# Recognition of a Resolvase Surface by a Three-Helix Minibinder: A Case Study

The target is a resolvase from Acinetobacter bereziniae; the sequence shown may be one domain of it.

Target sequence: MRAYAYFRTEEVSKEDFNYADYLKKYGYEIPKNRFIFEQVKVGTPLNFRQNLIILINYTLESGDLLIIDGIDSLGSDFKEIYSIVSVIFKKGIRLVCLEFSKKEIKGDIAKYIKFATL

Starting binder, the first baseline: SEKDRREMIDILEKSIQAIEKEADLGDPNIQMILIELKALLERVKRGEIEPNDAFREMFRIFTVYS

Modelled complex:
Amino acid sequence: MRAYAYFRTEEVSKEDFNYADYLKKYGYEIPKNRFIFEQVKVGTPLNFRQNLIILINYTLESGDLLIIDGIDSLGSDFKEIYSIVSVIFKKGIRLVCLEFSKKEIKGDIAKYIKFATL
Amino acid sequence: SEKDRREMIDILEKSIQAIEKEADLGDPNIQMILIELKALLERVKRGEIEPNDAFREMFRIFTVYS
């Protein structure tokens, strides 16, 4: 099982924050080449978050784990977040949102989130 | 924002219906999810919570009780 972490940041430099130590506090040790960063403002629409789109559509495979720090990492509004979360679960990608829990969202419960087409 | 509220209501209603139709209603975690989603749905209908905040709360509910 492979694990990736995705971080949205507004900062020019990432050197002042130790993302590896941050994840280690939650029990996750991830190789540096699996830290994916997106330097965009919090309100940036999903279609400008190219690293996220590549990660979800091409890099991650079924059974892989995606770790994010907050749900707003996945989009600028609930409709964008809902659409990308739907793709994540349909591809069998496991999701941890540290804002809410150290534990992954169990796929058997996630099927009840109605991911109807917007 | 009125369109957004209607869309969030639709998401919540369909999620509640799916759980009531398909889930193990004897499971305490499922029971708590239903209670929380129904309360959240009423808050959205009353305009007491914004649609983006309601989605965040819905996601938290599913995460906490899964």

Every structure here is computed, and every effect is inferred by comparing how a structure prediction model scores the interfaces; nothing has been measured.

## 1. D4W + R56F

If D4W + R56F is introduced into the binder, binding to the target is predicted to weaken greatly. The baseline is unchanged. Asp4, near the start of the binder's helix 1, lies against the target's Phe78 and forms a salt bridge with the target's Lys79. Arg56, on helix 3, touches Ile71 and Phe100 of the target and pairs with its Glu99. The model places neither new side chain reliably, so there are no new contacts to read. A plausible reason is that both edits replace a charged partner of an oppositely charged target residue with an uncharged aromatic ring. The two arrive together, so their shares of the loss cannot be separated.

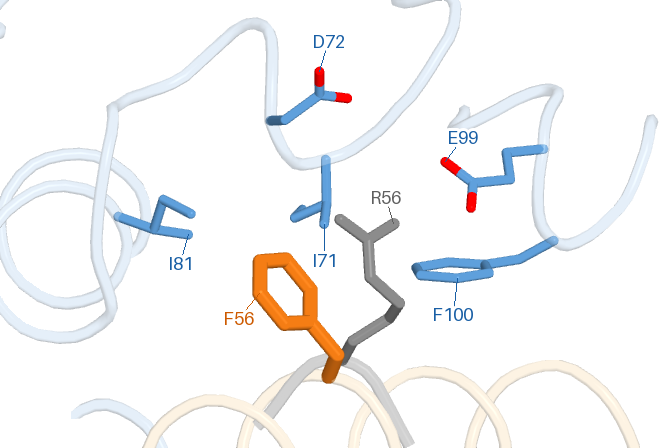
R56F in close-up, with the old side chain in gray, the new one in orange, and the target's Ile71, Asp72, Ile81, Glu99 and Phe100 in blue. These views use one predicted model apiece and draw its polar contacts as dashes; the text goes by what most predictions agree on, which may be fewer bonds.

## 2. R56N

The predicted outcome of R56N is a plain loss of binding to the target, and Arg56 stays in the baseline. Here the edit stands alone. Arginine at this helix 3 position reaches the target's Ile71 and Phe100 and holds a salt bridge with Glu99. Asparagine keeps only marginal contact with the two hydrophobic residues and has no charge to offer the glutamate. Elsewhere, the binder's Thr63 picks up a contact with the target's Ser101, which evidently does not compensate in the model. The likely lesson is that this site, beside target acids, uses both the length and the positive charge of arginine.

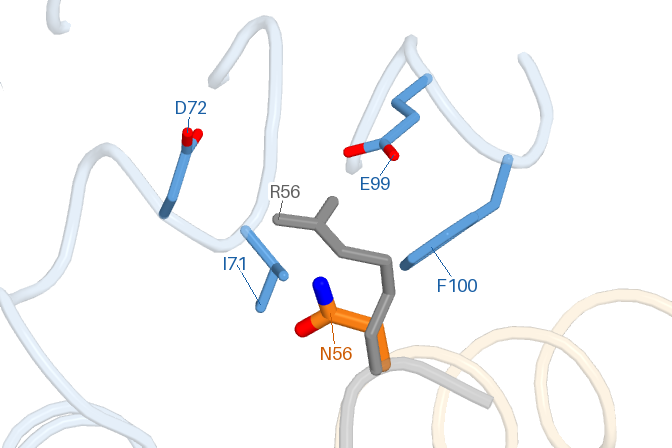
R56N in close-up, beside the target's Ile71, Asp72, Glu99 and Phe100.

## 3. K14R + A18V

Introduced into the baseline, K14R + A18V produces no net change in predicted binding to the target, and neither edit is carried forward. Both positions are on helix 1. Lys14 lies at the margin of the target's Lys114 and Ala116; arginine there settles against Ala116. Ala18 only grazes the target's Tyr112, while the larger valine touches both Tyr112 and Phe115. The contacts therefore grow, yet the prediction does not move. The contacts do not explain why, and since the edits come as a pair, a small benefit from one could be hiding a small cost from the other.

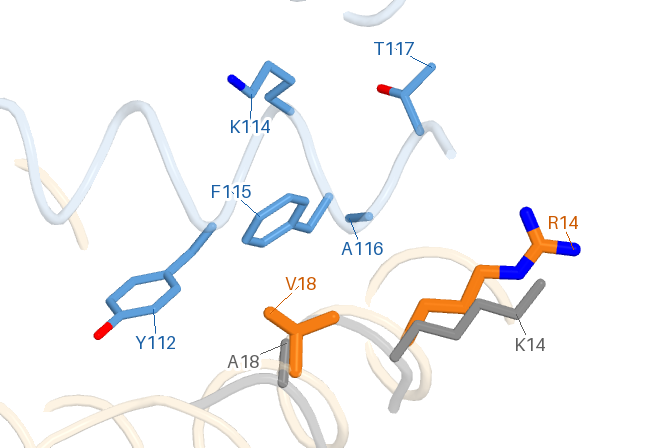
K14R and A18V in close-up, with the target's Tyr112, Lys114, Phe115, Ala116 and Thr117.

## 4. F55Y + F59A

Variant F55Y + F59A has a predicted target affinity far lower than that of the baseline, which stands. Both phenylalanines are on helix 3. Phe55 sits against Phe78, Ile81 and Tyr82 of the target; Phe59 reaches Ile71, Val85, Phe100 and Ile105. Neither replacement is positioned with confidence. The probable reason is lost hydrophobic bulk, since alanine is far too small to fill the space of a phenylalanine among four target residues. Tyrosine adds a polar hydroxyl to a ring that had mostly hydrophobic neighbors, but its own effect cannot be isolated here.

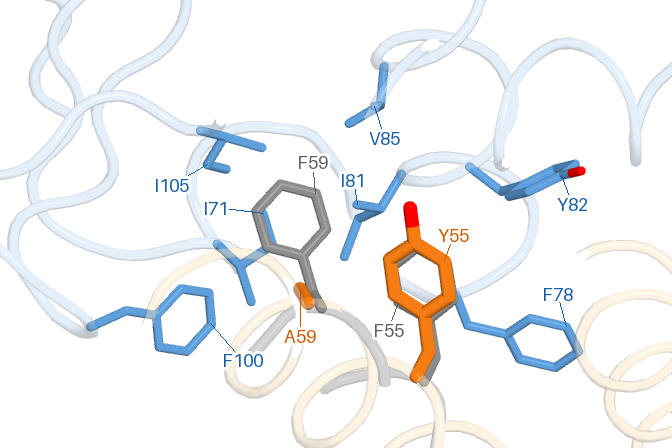
F55Y and F59A in close-up, surrounded by the target's Ile71, Phe78, Ile81, Tyr82, Val85, Phe100 and Ile105.

## 5. F59L

F59L on the target: probable impairment, of plain size, so Phe59 remains in the baseline. This variant tests the helix 3 position by itself, with a side chain that is still hydrophobic but smaller than phenylalanine. Leu59 keeps its contacts with the target's Ile71 and Phe100 and gives up those with Val85 and Ile105. The binder's Phe62, one turn further along, also loses its contact with the target's Tyr112. The inference is that hydrophobic character alone is not enough at this position: the side chain must also be large enough to reach across the pocket.

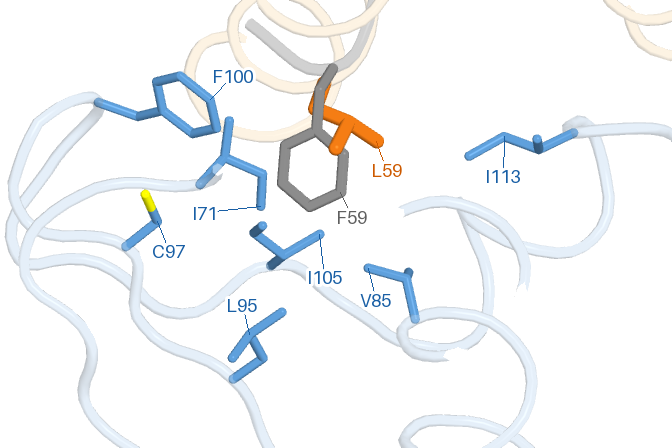
F59L in close-up, with the target's Ile71, Val85, Leu95, Cys97, Phe100, Ile105 and Ile113.

## 6. F59I

The F59I variant has been compared with the same baseline, and its predicted binding is judged worse, again plainly rather than drastically. It is not kept. Isoleucine has as many carbon atoms as leucine but branches next to the backbone. Of the four target residues that Phe59 touches, Ile59 holds only Phe100; Ile71, Val85 and Ile105 are all released. As with leucine, the likely cause is reach: a shorter hydrophobic side chain covers less of this part of the target than phenylalanine does.

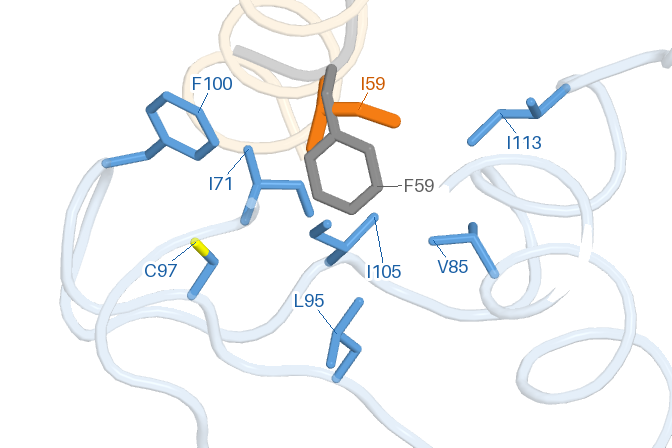
F59I in close-up, with the target's Ile71, Val85, Leu95, Cys97, Phe100, Ile105 and Ile113.

## 7. E22Y

If E22Y is introduced into the binder, binding to the target is predicted to improve, and Tyr22 joins the baseline. Position 22 lies near the end of helix 1, where Glu22 has only slight contact with the target's Tyr112. Tyrosine lies against both Tyr112 and Phe115, so an aromatic side chain now meets two aromatic target residues, which probably suits them better than a charged carboxylate. The gain comes despite some losses: Glu7's salt bridge with Lys79, Arg56's contact with Ile71 and Phe62's contact with Tyr112 all disappear from the model, while Ala18 gains Tyr112 and Thr63 gains Ser101.

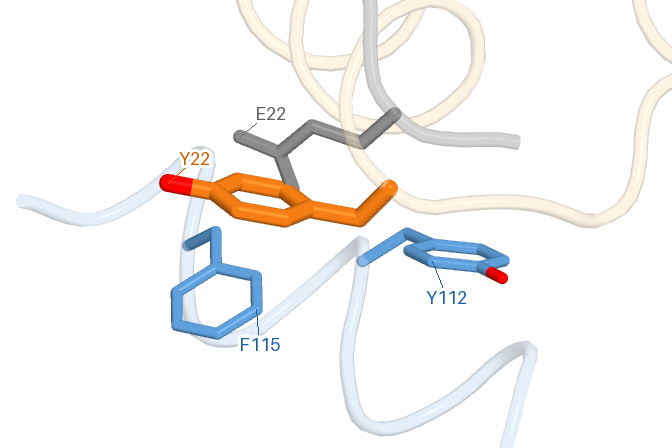
E22Y in close-up, beside the target's Tyr112 and Phe115.

## 8. S15L

The predicted outcome of S15L is a gain in binding to the target, and Leu15 is carried forward. In the current baseline, Ser15, midway along helix 1, has only a fringe contact with the target's Ala116. Leucine sits against Tyr112 and Ile113 instead. The small polar side chain gives way to a larger hydrophobic one facing hydrophobic and aromatic neighbors, which is the likely source of the benefit. The surroundings shift too: Tyr22 and Ala18 lose Tyr112 and Lys14 loses Ala116, whereas Ala18 gains Ala116, Arg56 regains Ile71 and Met58 reaches Tyr82.

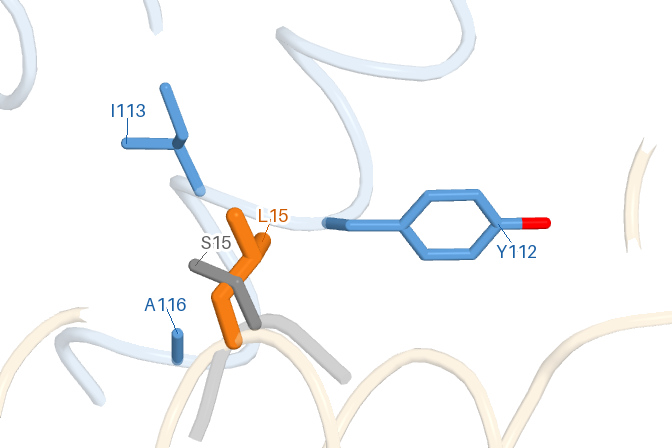
S15L in close-up, beside the target's Tyr112, Ile113 and Ala116.

## 9. E7I

Introduced into the baseline, E7I produces no net change in predicted binding to the target, so Glu7 stays. Residue 7 is on the first part of helix 1, over the target's Phe78 and Lys79. Both the glutamate and the isoleucine touch that same pair. One reading is that the site is mixed: isoleucine suits the ring of Phe78, while glutamate suits the charge of Lys79, and the exchange roughly balances. Nearby, the binder's Asn52 gains contact with Phe78, including a hydrogen bond to its backbone, while Met58 loses Tyr82.

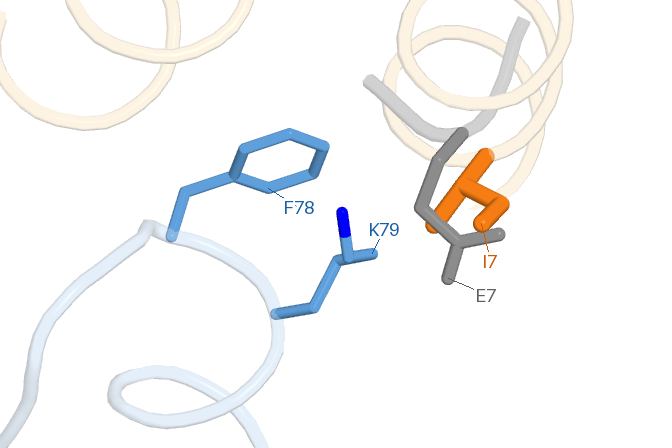
E7I in close-up, beside the target's Phe78 and Lys79.

## 10. F62L + T63F

Variant F62L + T63F has a predicted target affinity higher than that of the baseline, and both edits are carried forward. They are neighbors near the end of helix 3. Phe62 touches the target's Asp108, Ile109 and Tyr112; Leu62 touches Ile109 and Ile113. The larger change is next door. Thr63 only skims Phe100, whereas Phe63 meets Leu95, Val96, Cys97, Phe100, Ser101 and Ile105. A large aromatic ring in this mostly hydrophobic region is a likely contributor to the gain, though the pair was never split, so the credit remains shared. The new contacts also accompany the loss of Arg60's salt bridge with Glu99.

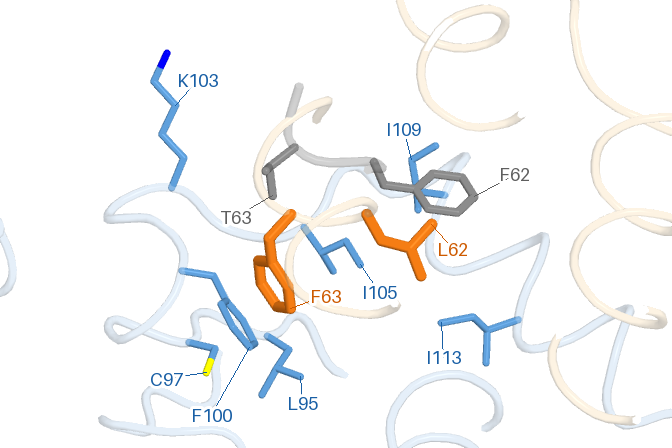
T63F and F62L in close-up, with the target's Leu95, Cys97, Phe100, Lys103, Ile105, Ile109 and Ile113.

## 11. R56K + S66M

R56K + S66M on the target: probable impairment, and a large one. The baseline keeps Arg56 and Ser66. Arg56 now forms salt bridges with both Asp72 and Glu99 of the target and touches Phe100. Lysine preserves the positive charge but retains only the bridge to Asp72, adding a contact with Ile71. At the binder's C-terminal end, Ser66 hydrogen-bonds to the backbone of the target's Lys106; methionine touches Lys106 and Ile109 without that bond. Lost polar pairing at both sites probably matters, but the variant does not show which edit costs more.

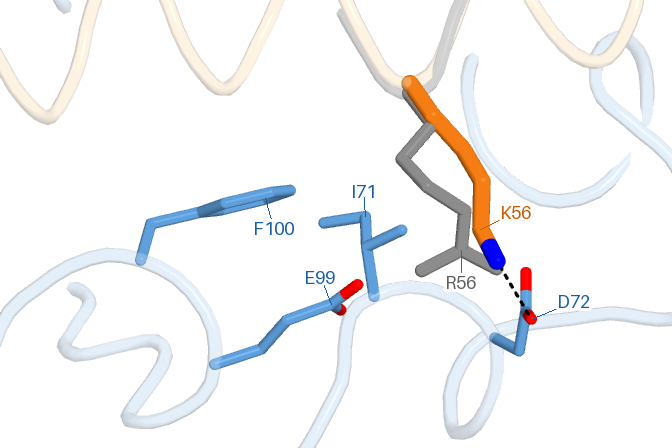
R56K in close-up, beside the target's Ile71, Asp72, Glu99 and Phe100.

## 12. D4E + R60Y + L62I + S66H

The D4E + R60Y + L62I + S66H variant has been compared with the baseline, and its predicted binding is judged far worse. Nothing is carried forward. Asp4 pairs with the target's Lys79, Arg60 lies against Phe100, Leu62 touches Ile109 and Ile113, and Ser66 hydrogen-bonds to the backbone of Lys106. None of the four replacements is placed reliably. D4E keeps the charge and L62I the hydrophobicity, so the edits are not all drastic on paper. With no dependable contacts and four simultaneous changes, the cause stays open.

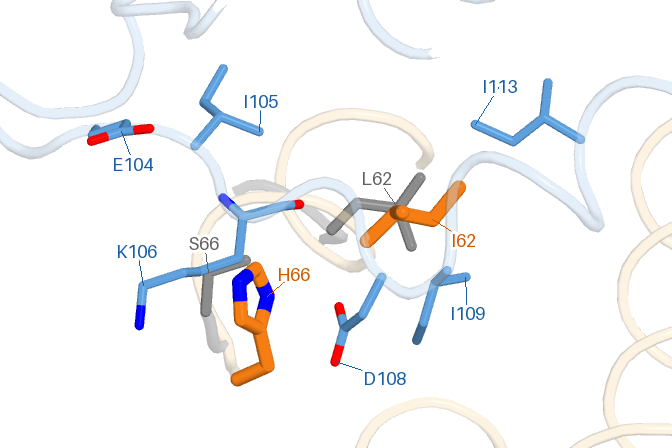
S66H and L62I in close-up, with the target's Glu104, Ile105, Lys106, Asp108, Ile109 and Ile113.

## 13. D4M + I11L + A23S + R60F

If D4M + I11L + A23S + R60F is introduced into the binder, binding to the target is predicted to weaken greatly, and the baseline stands. Met4 still touches the target's Phe78 but cannot form the salt bridge with Lys79. Leu11, on helix 1, keeps Tyr82 and loses Phe78. Ser23, just past that helix, still meets Tyr112. Phe60 has only a faint contact with Phe100, where Arg60 had a firm one. Leu15, Arg56 and Phe63 each lose a target contact as well. The missing charge at position 4 is a reasonable suspect, but no single edit can be blamed.

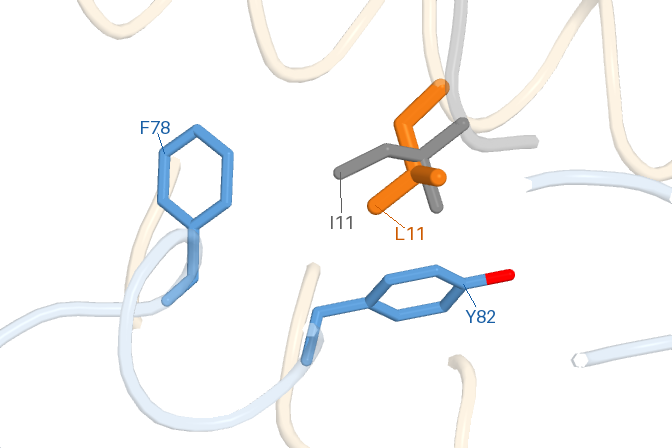
I11L in close-up, beside the target's Phe78 and Tyr82.

## 14. E7I + M8L + Y22N + M58A

The predicted outcome of E7I + M8L + Y22N + M58A is a gain in binding to the target, and all four edits enter the baseline. On helix 1, Ile7 retains Phe78 and Lys79 but gives up glutamate's salt bridge with Lys79; Leu8 retains Phe78; and Asn22 retains Tyr112 and Phe115. On helix 3, Ala58 loses Met58's contact with the target's Tyr82. The contacts hold steady or shrink, so they do not explain the gain, and it belongs to the group. E7I made no difference alone in an earlier baseline.

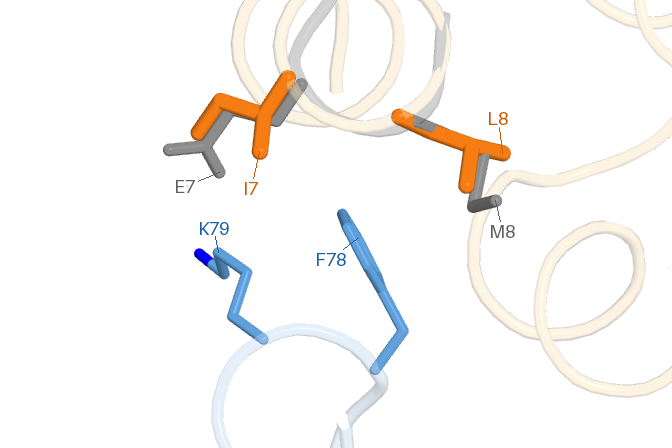
E7I and M8L in close-up, beside the target's Phe78 and Lys79.

## 15. N52D

Introduced into the baseline, N52D produces no net change in predicted binding to the target, and Asn52 is retained. This residue, near the start of helix 3, touches the target's Asp77 and hydrogen-bonds to the backbone of Phe78. Aspartate does both and also touches Phe78 itself. The two side chains are nearly the same size, which probably lets the contacts persist. The added negative charge lies close to the target's own Asp77, a potential repulsion, but the prediction shows no net penalty.

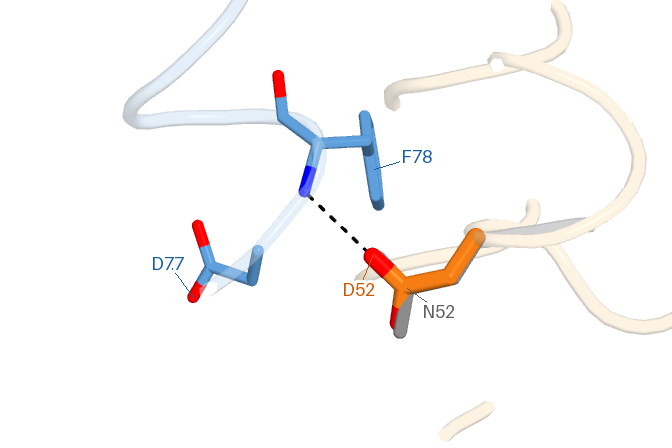
N52D in close-up, beside the target's Asp77 and Phe78.

## 16. F59M

Variant F59M has a predicted target affinity higher than that of the baseline, and Met59 is carried forward. The baseline's Phe59 touches the target's Ile71, Val85, Phe100 and Ile113, and methionine touches the same four. Its long, flexible hydrophobic side chain probably provides the reach that leucine and isoleucine lacked here. Why it should surpass phenylalanine is not visible in the contacts. The neighbors have also changed since those earlier tests, with Leu62 and Phe63 now alongside.

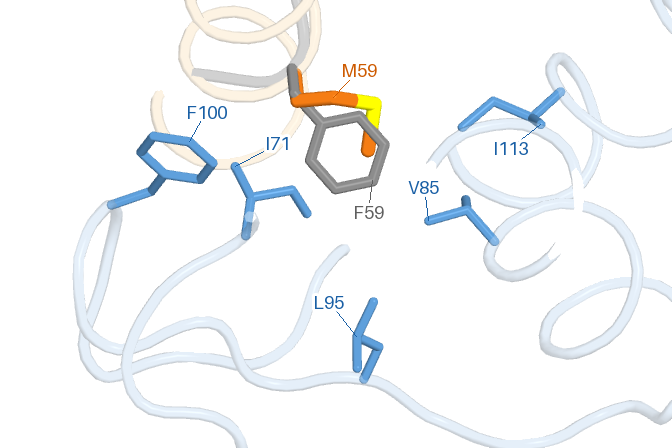
F59M in close-up, with the target's Ile71, Val85, Leu95, Phe100 and Ile113.

## 17. M32K

M32K on the target: probably no real difference, so Met32 stays. Position 32 is on helix 2 and has no lasting contact with the target as either methionine or lysine. The only recorded shift is that Met59 loses Val85. An edit at a site away from the interface would be expected to have little direct effect, which fits the prediction.

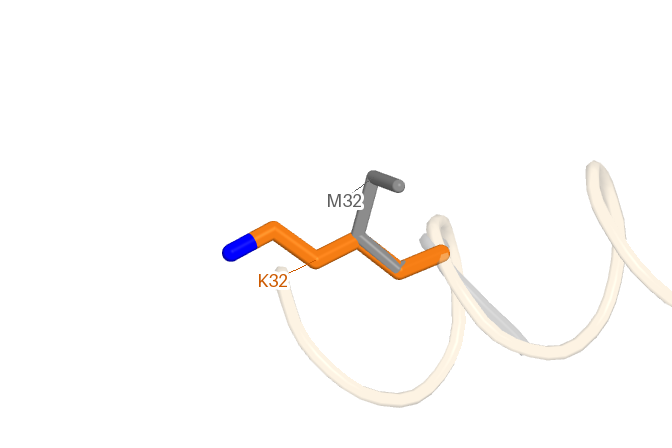
M32K in close-up, with no target residue near enough to be drawn.

## The best design

The overall best is the baseline after F59M. It carries E7I, M8L, S15L, E22N, M58A, F59M, F62L and T63F relative to the start, and its predicted binding is far better.

Best binder: SEKDRRILIDILEKLIQAIEKNADLGDPNIQMILIELKALLERVKRGEIEPNDAFREAMRILFVYS

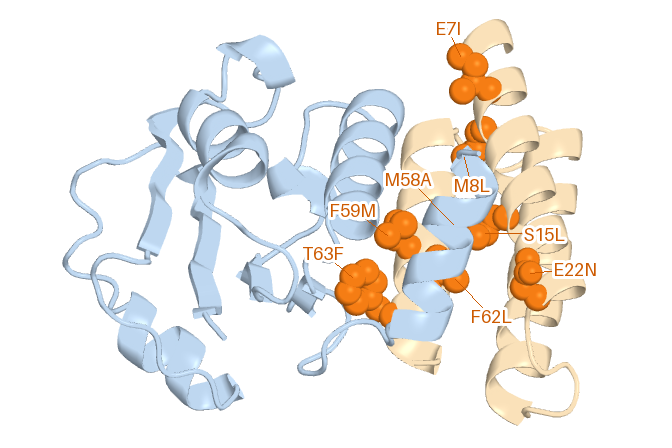
The whole complex, with the target in pale blue, the binder in pale orange, and the side chains that differ from the start as orange spheres.

## What this target wants from a binder

The predictions favor a hydrophobic core framed by well-placed charges. On helix 3, position 59 needs a long or large hydrophobic side chain: methionine is favored over phenylalanine, while leucine and isoleucine fell short in the earlier baseline. Phenylalanine at 63, introduced with leucine at 62, fills the region around the target's Leu95, Cys97, Phe100 and Ile105. Phe55 covers Phe78, Ile81 and Tyr82, and its only replacement came in a poor pair.

On helix 1, leucine at 15 suits Tyr112 and Ile113. Position 22 meets Tyr112 and Phe115; tyrosine improved on glutamate there, and asparagine was later accepted as part of a group. Position 7 tolerates glutamate or isoleucine.

Arginine at 56 deserves protection, because it serves the target's acids and Phe100 together. Asparagine alone weakened predicted binding, and phenylalanine and lysine each appeared in much weaker pairs. Asp4, facing Lys79, Arg60, against Phe100, and Ser66, bonded to the Lys106 backbone, are also best left alone, although their replacements were tested only in combinations.

What to avoid, then, is shrinking the side chain at 59, removing the charge at 56, or changing several anchoring residues at once. More contacts do not guarantee a better prediction, and some gains came without any.